# Trying mutations in a minibinder against ribosome-binding factor A

A phenylalanine juts from a helix of ribosome-binding factor A from Profftella, offering a binder a flat, greasy ring to lean on. Nearby lie a loop that runs into a strand and another loop with a phenylalanine of its own. All structures and binding effects here are model predictions, and experiments might tell a different story.

The target: MNQKKNTLERLSRIENQIQRDISEIIAFDIQNPIINIITITEVKITLDYSYAKIFFTTFNKDISIKNILDNLSKAKNYIRFKLSKKLHIHTLPILNFFYDNSIENAMMISKLIDGVLNKNTNN

The starting design, a three-helix minibinder of 65 residues: SEERKRLGREKALKYAKYIEKKKDKEAREEIKRHGIARMRAIGDPDIYEEFVKTLEKEVEEIESQ

Predicted structure:
Amino acid sequence: MNQKKNTLERLSRIENQIQRDISEIIAFDIQNPIINIITITEVKITLDYSYAKIFFTTFNKDISIKNILDNLSKAKNYIRFKLSKKLHIHTLPILNFFYDNSIENAMMISKLIDGVLNKNTNN
Amino acid sequence: SEERKRLGREKALKYAKYIEKKKDKEAREEIKRHGIARMRAIGDPDIYEEFVKTLEKEVEEIESQ
Repeated sequence: MNQKKNTLERLSRIENQIQRDISEIIAFDIQNPIINIITITEVKITLDYSYAKIFFTTFNKDISIKNILDNLSKAKNYIRFKLSKKLHIHTLPILNFFYDNSIENAMMISKLIDGVLNKNTNN
Repeated sequence: SEERKRLGREKALKYAKYIEKKKDKEAREEIKRHGIARMRAIGDPDIYEEFVKTLEKEVEEIESQ
């Protein structure tokens, strides 16, 4: 009864950790201006931890999504290597990047700012 | 840590430059929201708080011109 809930909770904790770690790697360990500007909006990992879907958005309307994806593909191995130094799990997922073009894009940015339950603008 | 705070300041200066390039107020707010969301998502308060403090100071300077 509780095993399904515990499995989903562990998965969610790993997804959140991957989102934090990849956000930091992209912001500070990647110098390529095409990709170091993107915002990670969501991470979904498969139940067997073999794949991580990494959803992103950007404010930069001058660079095509295809160009961003091509550059992310070239950086995948480096990003995965840096993730291995931060994430202490036995199975490191393969990273697949997807553009977040949903009508909810602005809402996802708002949720990231608020930290879901907390406002982070104190003044 | 001081290194984490420096990372926040460095990124804020970069975002200030992105904002300065835009003339439209709505476009500037979009860039600001994206930067705040990115730094919040990292989950490091030294980075986040220093980023927000520095960015707000820089944006005030830009908009006072």

The binder's Leu7, Met39, Ile42 and Ile47 gather around that helical phenylalanine, the target's Phe28. Its Tyr15, Tyr18, Ile31 and His34 meet the other one, Phe59. Each trial is compared with the baseline, the best design so far.

## R40H and I42W

What happens with two new rings in the binder's second helix? R40H with I42W is predicted to diminish binding sharply, and the variant has no reliable docked position. In the baseline, binder Arg40 only grazes the target, while Ile42 nestles against the target's Ser23, Glu24 and Phe28. Tryptophan may be too bulky there, though the trial cannot separate the two mutations.

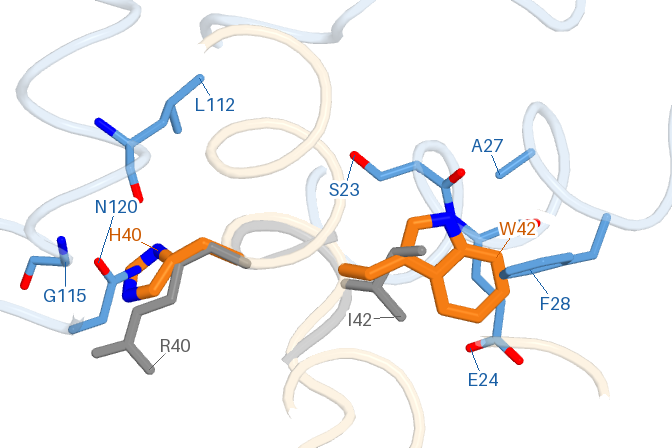
R40H and I42W laid onto the baseline pose near target Glu24, Phe28 and Leu112, with old side chains gray, new ones orange and target residues blue. Dashes in these pictures mark polar contacts in a single prediction; a bond that most other predictions lack is treated as absent in the text.

## Y15R and I36V

How do an arginine in the first helix and a valine in the second fare? Y15R with I36V scores far below the baseline, with no dependable pose. Binder Tyr15 rests on the target's Phe59, whereas Ile36 merely brushes target Ile113. Trading an aromatic partner for a charge seems the likelier cause, but neither mutation is tested alone.

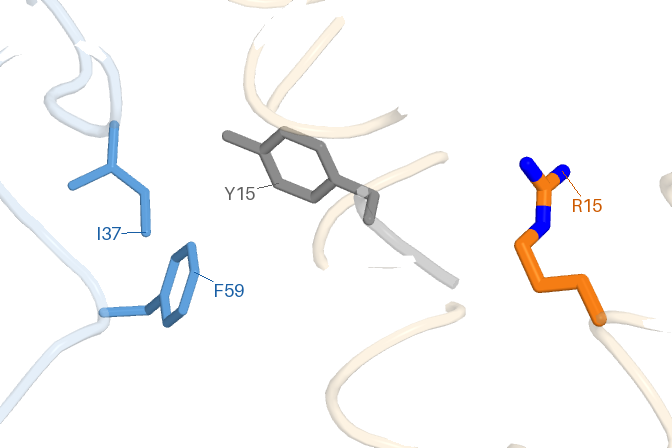
Y15R laid onto the baseline pose beside target Ile37 and Phe59.

## R4H

Can histidine replace arginine near the binder's N-terminus? R4H is expected to reduce affinity greatly. Binder Arg4 forms a salt bridge with the target's Glu24, and without it the design finds no convincing placement. Histidine is shorter and mostly uncharged at neutral pH, so it probably cannot sustain that pairing.

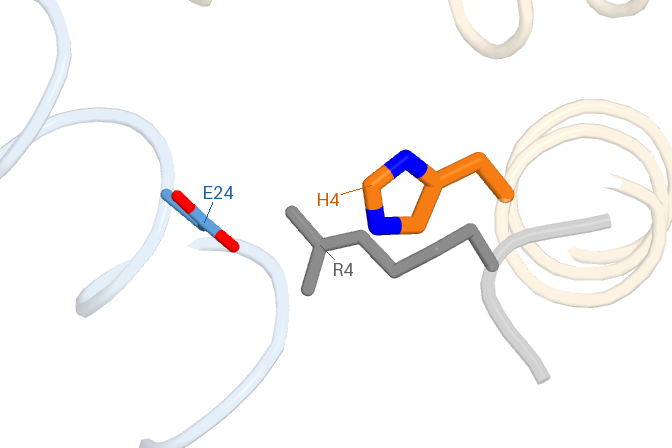
R4H next to target Glu24.

## L7I

What does swapping leucine for its isomer do? L7I is predicted to be very damaging. Binder Leu7 lies against the target's Phe28, and the variant cannot be docked with confidence. Isoleucine is just as greasy, but it branches closer to the backbone and is less comfortable in helices, so shape may be what matters.

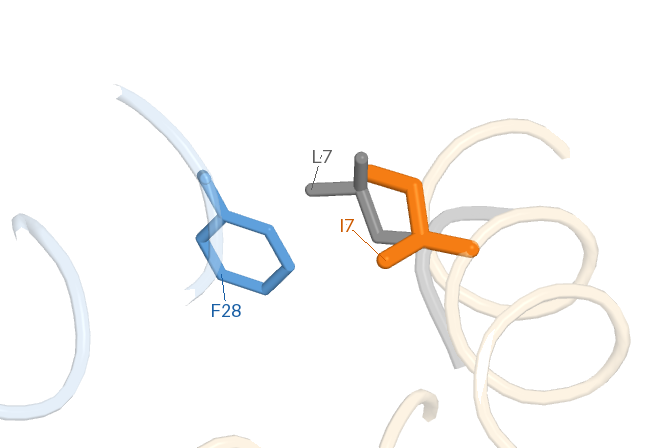
L7I beside target Phe28.

## I36T and E56I

What if the second helix gives up an isoleucine and the third gains one? I36T with E56I scores far below the baseline and leaves the pose uncertain. Binder Ile36 and Glu56 only skim the target, at Ile113 and Asn123 respectively. Such faint contacts do not explain the result.

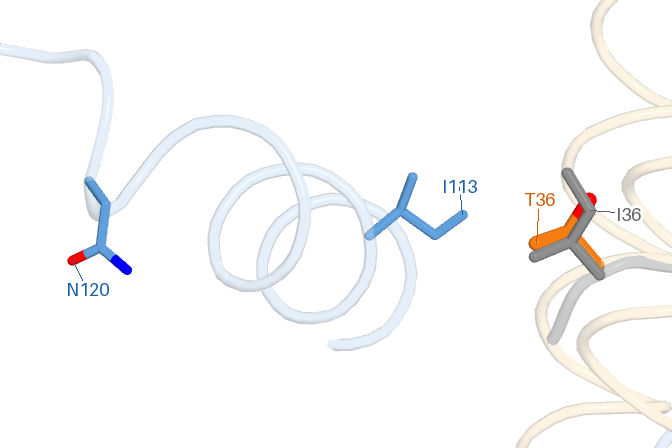
I36T near target Ile113 and Asn120.

## Y18M and A41M

How does a pair of methionines do? Y18M with A41M is predicted to diminish binding severely, with no trustworthy complex emerging. Binder Tyr18 covers the target's Ile37 and Phe59, while little Ala41 just reaches target Arg20, Ser23 and Leu112. Either the lost ring or the added bulk could be responsible.

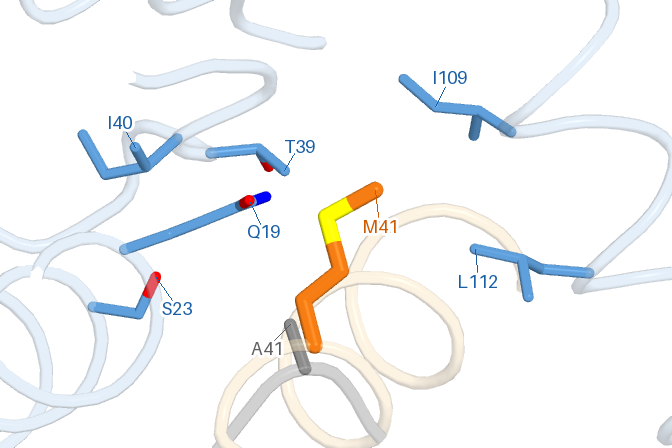
A41M among target Gln19, Ser23, Thr39, Ile40 and Leu112.

## K11Q and K22Y

What comes of replacing two lysines, one in the first helix and one in the following loop? K11Q with K22Y is predicted to boost binding substantially, and both mutations enter the baseline.

Like the lysine before it, binder Gln11 hydrogen-bonds to the backbone of target Ala27 and touches Phe28, although it no longer packs against Ala27. Binder Tyr22 makes faint new contact with the target's Asn60 and Asp62. Elsewhere, binder Lys14 and Tyr15 settle onto target Ile37, while binder Arg38 stops packing against target Ile38. Better seating of the first helix may explain the gain, but neither mutation can claim it alone.

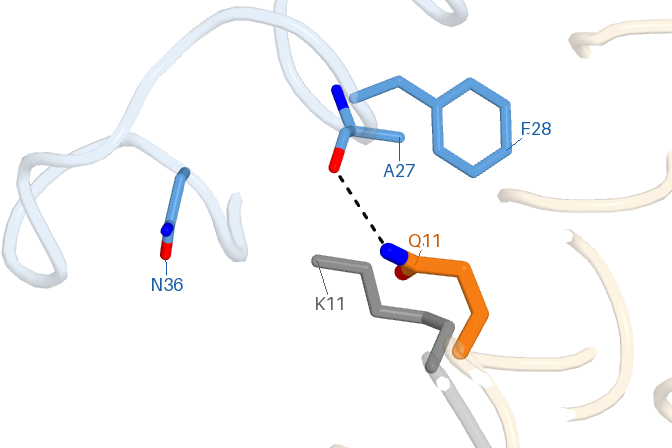
K11Q with target Ala27, Phe28 and Asn36.

## R40W

How does tryptophan fare at binder position 40? R40W scores below the baseline. Binder Arg40, which now leans on the target's Leu112, gives way to a ring with no lasting target contact. Hydrogen bonds appear from binder Lys14 to target Asn36 and from the binder's His34 backbone to target Thr39, but apparently do not compensate.

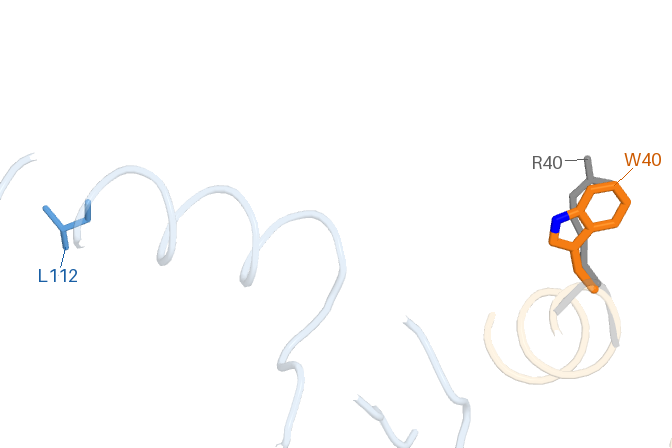
R40W near target Leu112.

## R4K and I42E

What about a lysine in the first helix and a glutamate in the second? R4K with I42E is expected to reduce affinity drastically, and no credible pose remains. Lysine keeps the charge of binder Arg4 but has less reach toward the target's Glu24. Replacing binder Ile42 would put an acid beside that same glutamate and the greasy Phe28. This looks like the poorer match, though either mutation may contribute.

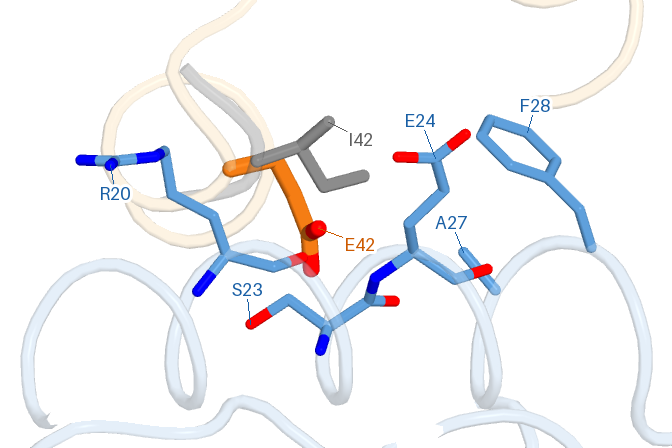
I42E laid onto the baseline pose by target Ser23, Glu24 and Phe28.

## R33H and I36L

How do two mutations a helical turn apart play out? R33H with I36L is predicted to be highly damaging. Binder Arg33 and Ile36 both rest on the target's Ile113 in the baseline. Afterward, His33 meets target Met107 and Leu36 has no consistent partner. Uncovering Ile113 may be the cost, even though the binder's His34 backbone gains a hydrogen bond to target Thr39.

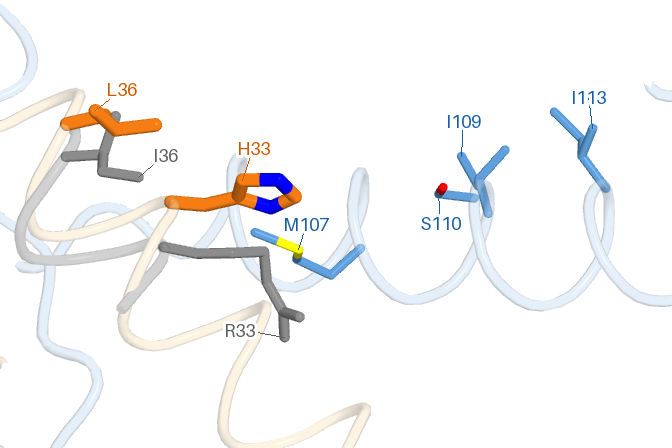
R33H and I36L near target Met107 and Ile113.

## R40A

What if binder position 40 shrinks to a methyl group? R40A is predicted to be tolerated, scoring about level with the baseline, and is not carried forward. Contact with the target's Leu112 gives way to packing of binder Ala40 and Tyr48 on target Val116. Binder Arg38 also loses its hydrogen bond to the target's Ile38 backbone. Arginine thus seems dispensable at position 40, and tryptophan's trouble may be bulk that finds no partner.

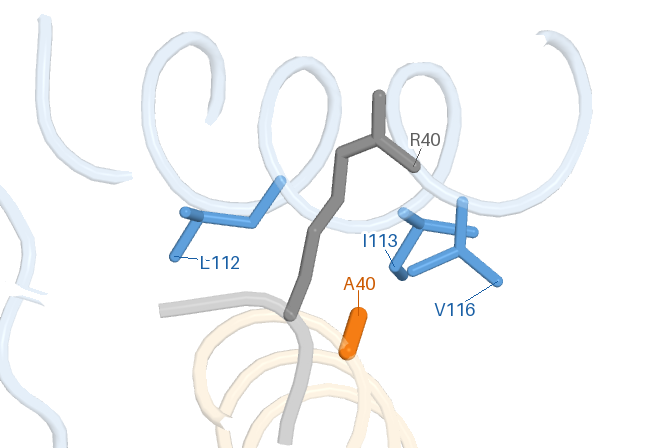
R40A with target Leu112, Ile113 and Val116.

## A41K

And if binder position 41 takes a long, charged side chain? A41K scores far below the baseline. Binder Ala41 lightly touches the target's Gln19, Arg20, Ser23 and Ile40, while lysine packs against Gln19. The firmer contact does not explain the drop, but crowding, or a positive charge near target Arg20, might.

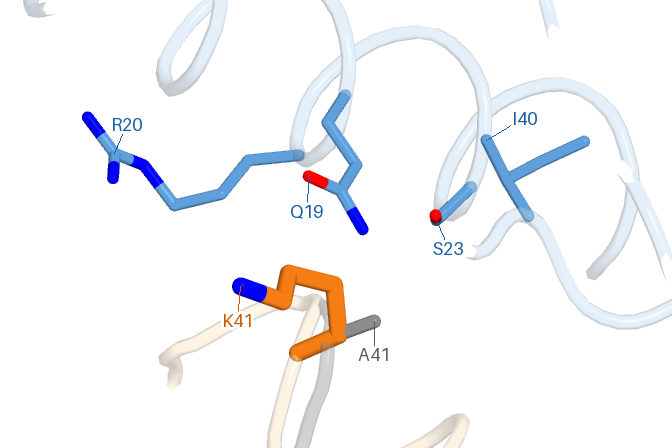
A41K among target Gln19, Arg20, Ser23 and Ile40.

## R38F

How does an aromatic ring do midway along the second helix? R38F is predicted to diminish binding steeply, and the binder no longer docks reliably. Binder Arg38 hydrogen-bonds to the backbone of target Asn36 and Ile38 while packing against Ala27, Ile37 and Thr39. Phenylalanine cannot make those bonds and probably leaves polar backbone groups covered but unsatisfied.

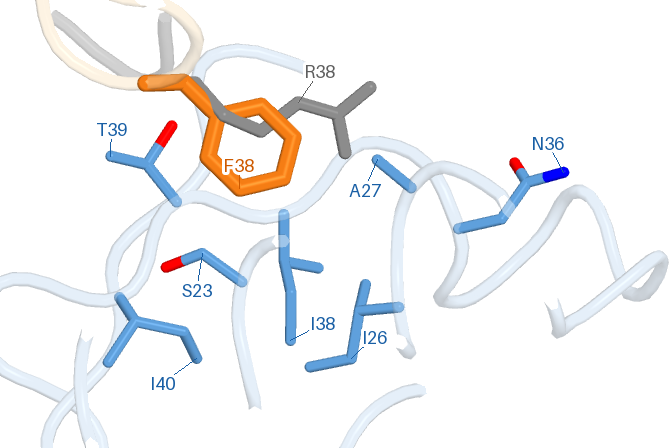
R38F beside target Ala27, Asn36, Ile38 and Thr39.

## R38Q

What about glutamine in the same place? R38Q is expected to enhance affinity, and it joins the baseline. Binder Gln38 gives up arginine's packing but keeps the hydrogen bonds to the backbone of target Asn36 and Ile38.

Its neighbours adjust too. Binder Gln11 switches from the target's Ala27 backbone to that of Asn36, binder Tyr15 bonds to the target's Ile37 backbone, and the binder's His34 backbone bonds to target Thr39. A compact amide seems to satisfy this loop while letting other groups reach it.

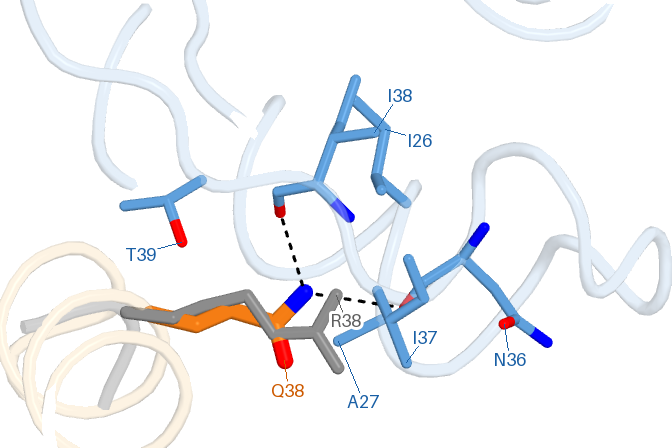
R38Q with target Asn36, Ile37, Ile38 and Thr39.

## Q38I and I47L

How do isoleucine in the second helix and leucine in the third compare? Q38I with I47L scores below the baseline. Binder Leu47 still touches the target's Phe28, but binder Ile38 packs on target Thr39 and cannot bond to the loop backbone. Binder Gln11 returns to target Ala27, Tyr15 loses its hydrogen bond, and His34 bonds to Thr39 through its side chain instead. The unravelled network points to Q38I, though I47L may share the cost.

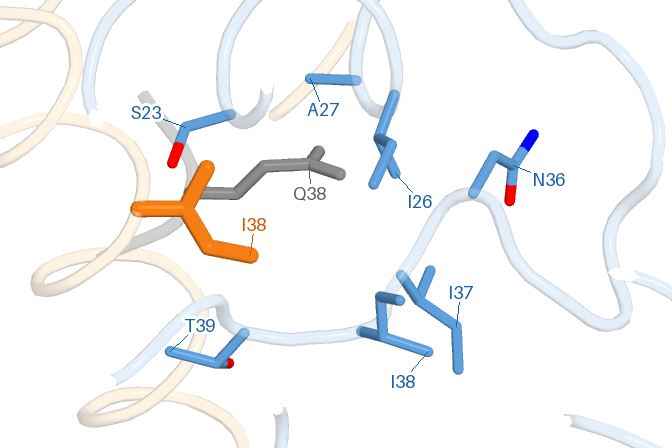
Q38I near target Asn36, Ile38 and Thr39.

## Y15W and Y18L

What follows when both tyrosines of the first helix change? Y15W with Y18L is predicted to leave binding roughly unchanged, so the baseline stays. Binder Trp15 still covers the target's Ile37 and Phe59 but lacks tyrosine's hydrogen bond, and Leu18 keeps only Phe59. Binder Lys14 and His34 let go of target Ile37 and Thr57 respectively, while binder Gln11 shifts its bond to target Ala27 and Gln38 packs there too. Hydrophobic cover for Phe59 may matter more than the exact side chains.

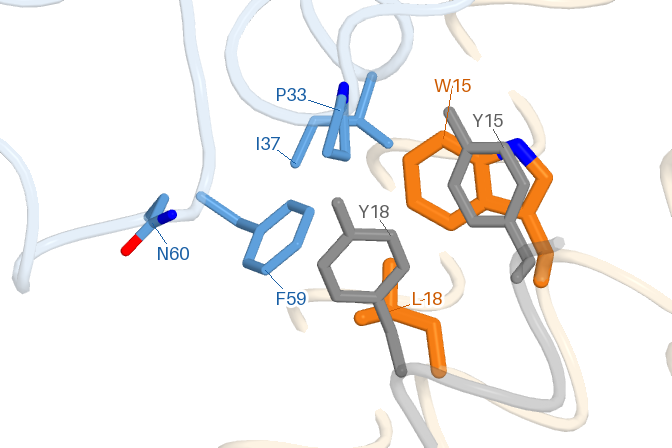
Y15W and Y18L beside target Ile37 and Phe59.

## Q11A and A41H

What if one binder position shrinks while another grows? Q11A with A41H is expected to reduce affinity a great deal. Binder Ala11 still touches the target's Phe28 but loses the bond to the Asn36 backbone. Binder Lys14 steps in, bonding to the backbone of target Ala27 and Asn36, and binder His41 bonds to the target's Ile40 backbone. These new bonds do not account for the decline. Crowding at position 41 would fit the earlier trials, but Q11A may also contribute.

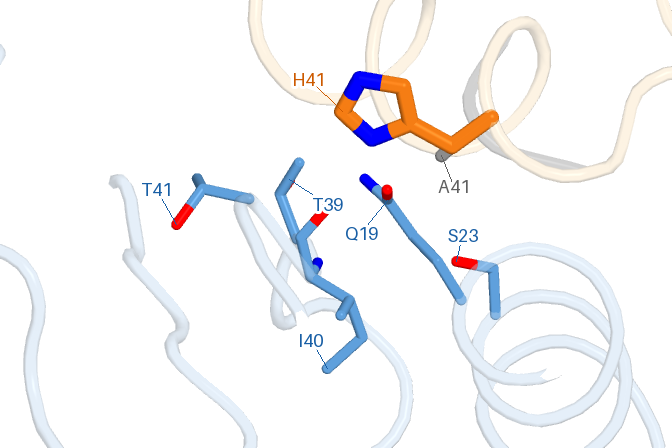
A41H among target Gln19, Ser23, Thr39 and Ile40.

## What this target wants from a binder

The best design carries K11Q, K22Y and R38Q. It scores far above the start and has a confidently predicted interface.

Its sequence: SEERKRLGREQALKYAKYIEKYKDKEAREEIKRHGIAQMRAIGDPDIYEEFVKTLEKEVEEIESQ

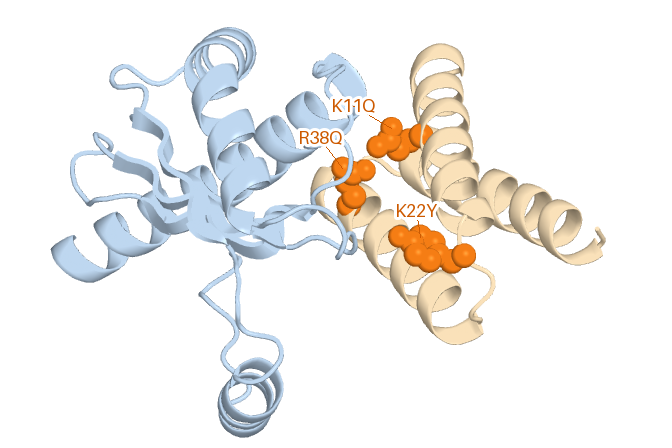
The final complex, with the target pale blue, the binder pale orange and side chains that differ from the start as orange spheres.

The predictions favor hydrophobic cover for both target phenylalanines. Binder Leu7, Met39, Ile42 and Ile47 surround Phe28, where even isoleucine at position 7 fares badly. Binder Tyr15, Tyr18, Ile31 and His34 surround Phe59, where tryptophan and leucine together can stand in for the tyrosines.

Between these patches, the predictions favor hydrogen bonds to the target's backbone from Asn36 to Ile38. Glutamine is the best side chain tried at binder position 38, supported by Gln11 and Tyr15. Gln11 arrives together with Tyr22, so their separate worth is unknown. Salt bridges complete the interface, with binder Arg4 meeting target Glu24 and binder Glu30 meeting target Lys61, though the latter is untested.

The predictions argue against greasy side chains at binder position 38, histidine at 4, tryptophan at 40 and enlarging Ala41. With less certainty, since the mutations come in pairs, they also discourage a charge at 15, bulk or charge at 42, and replacing Ile36.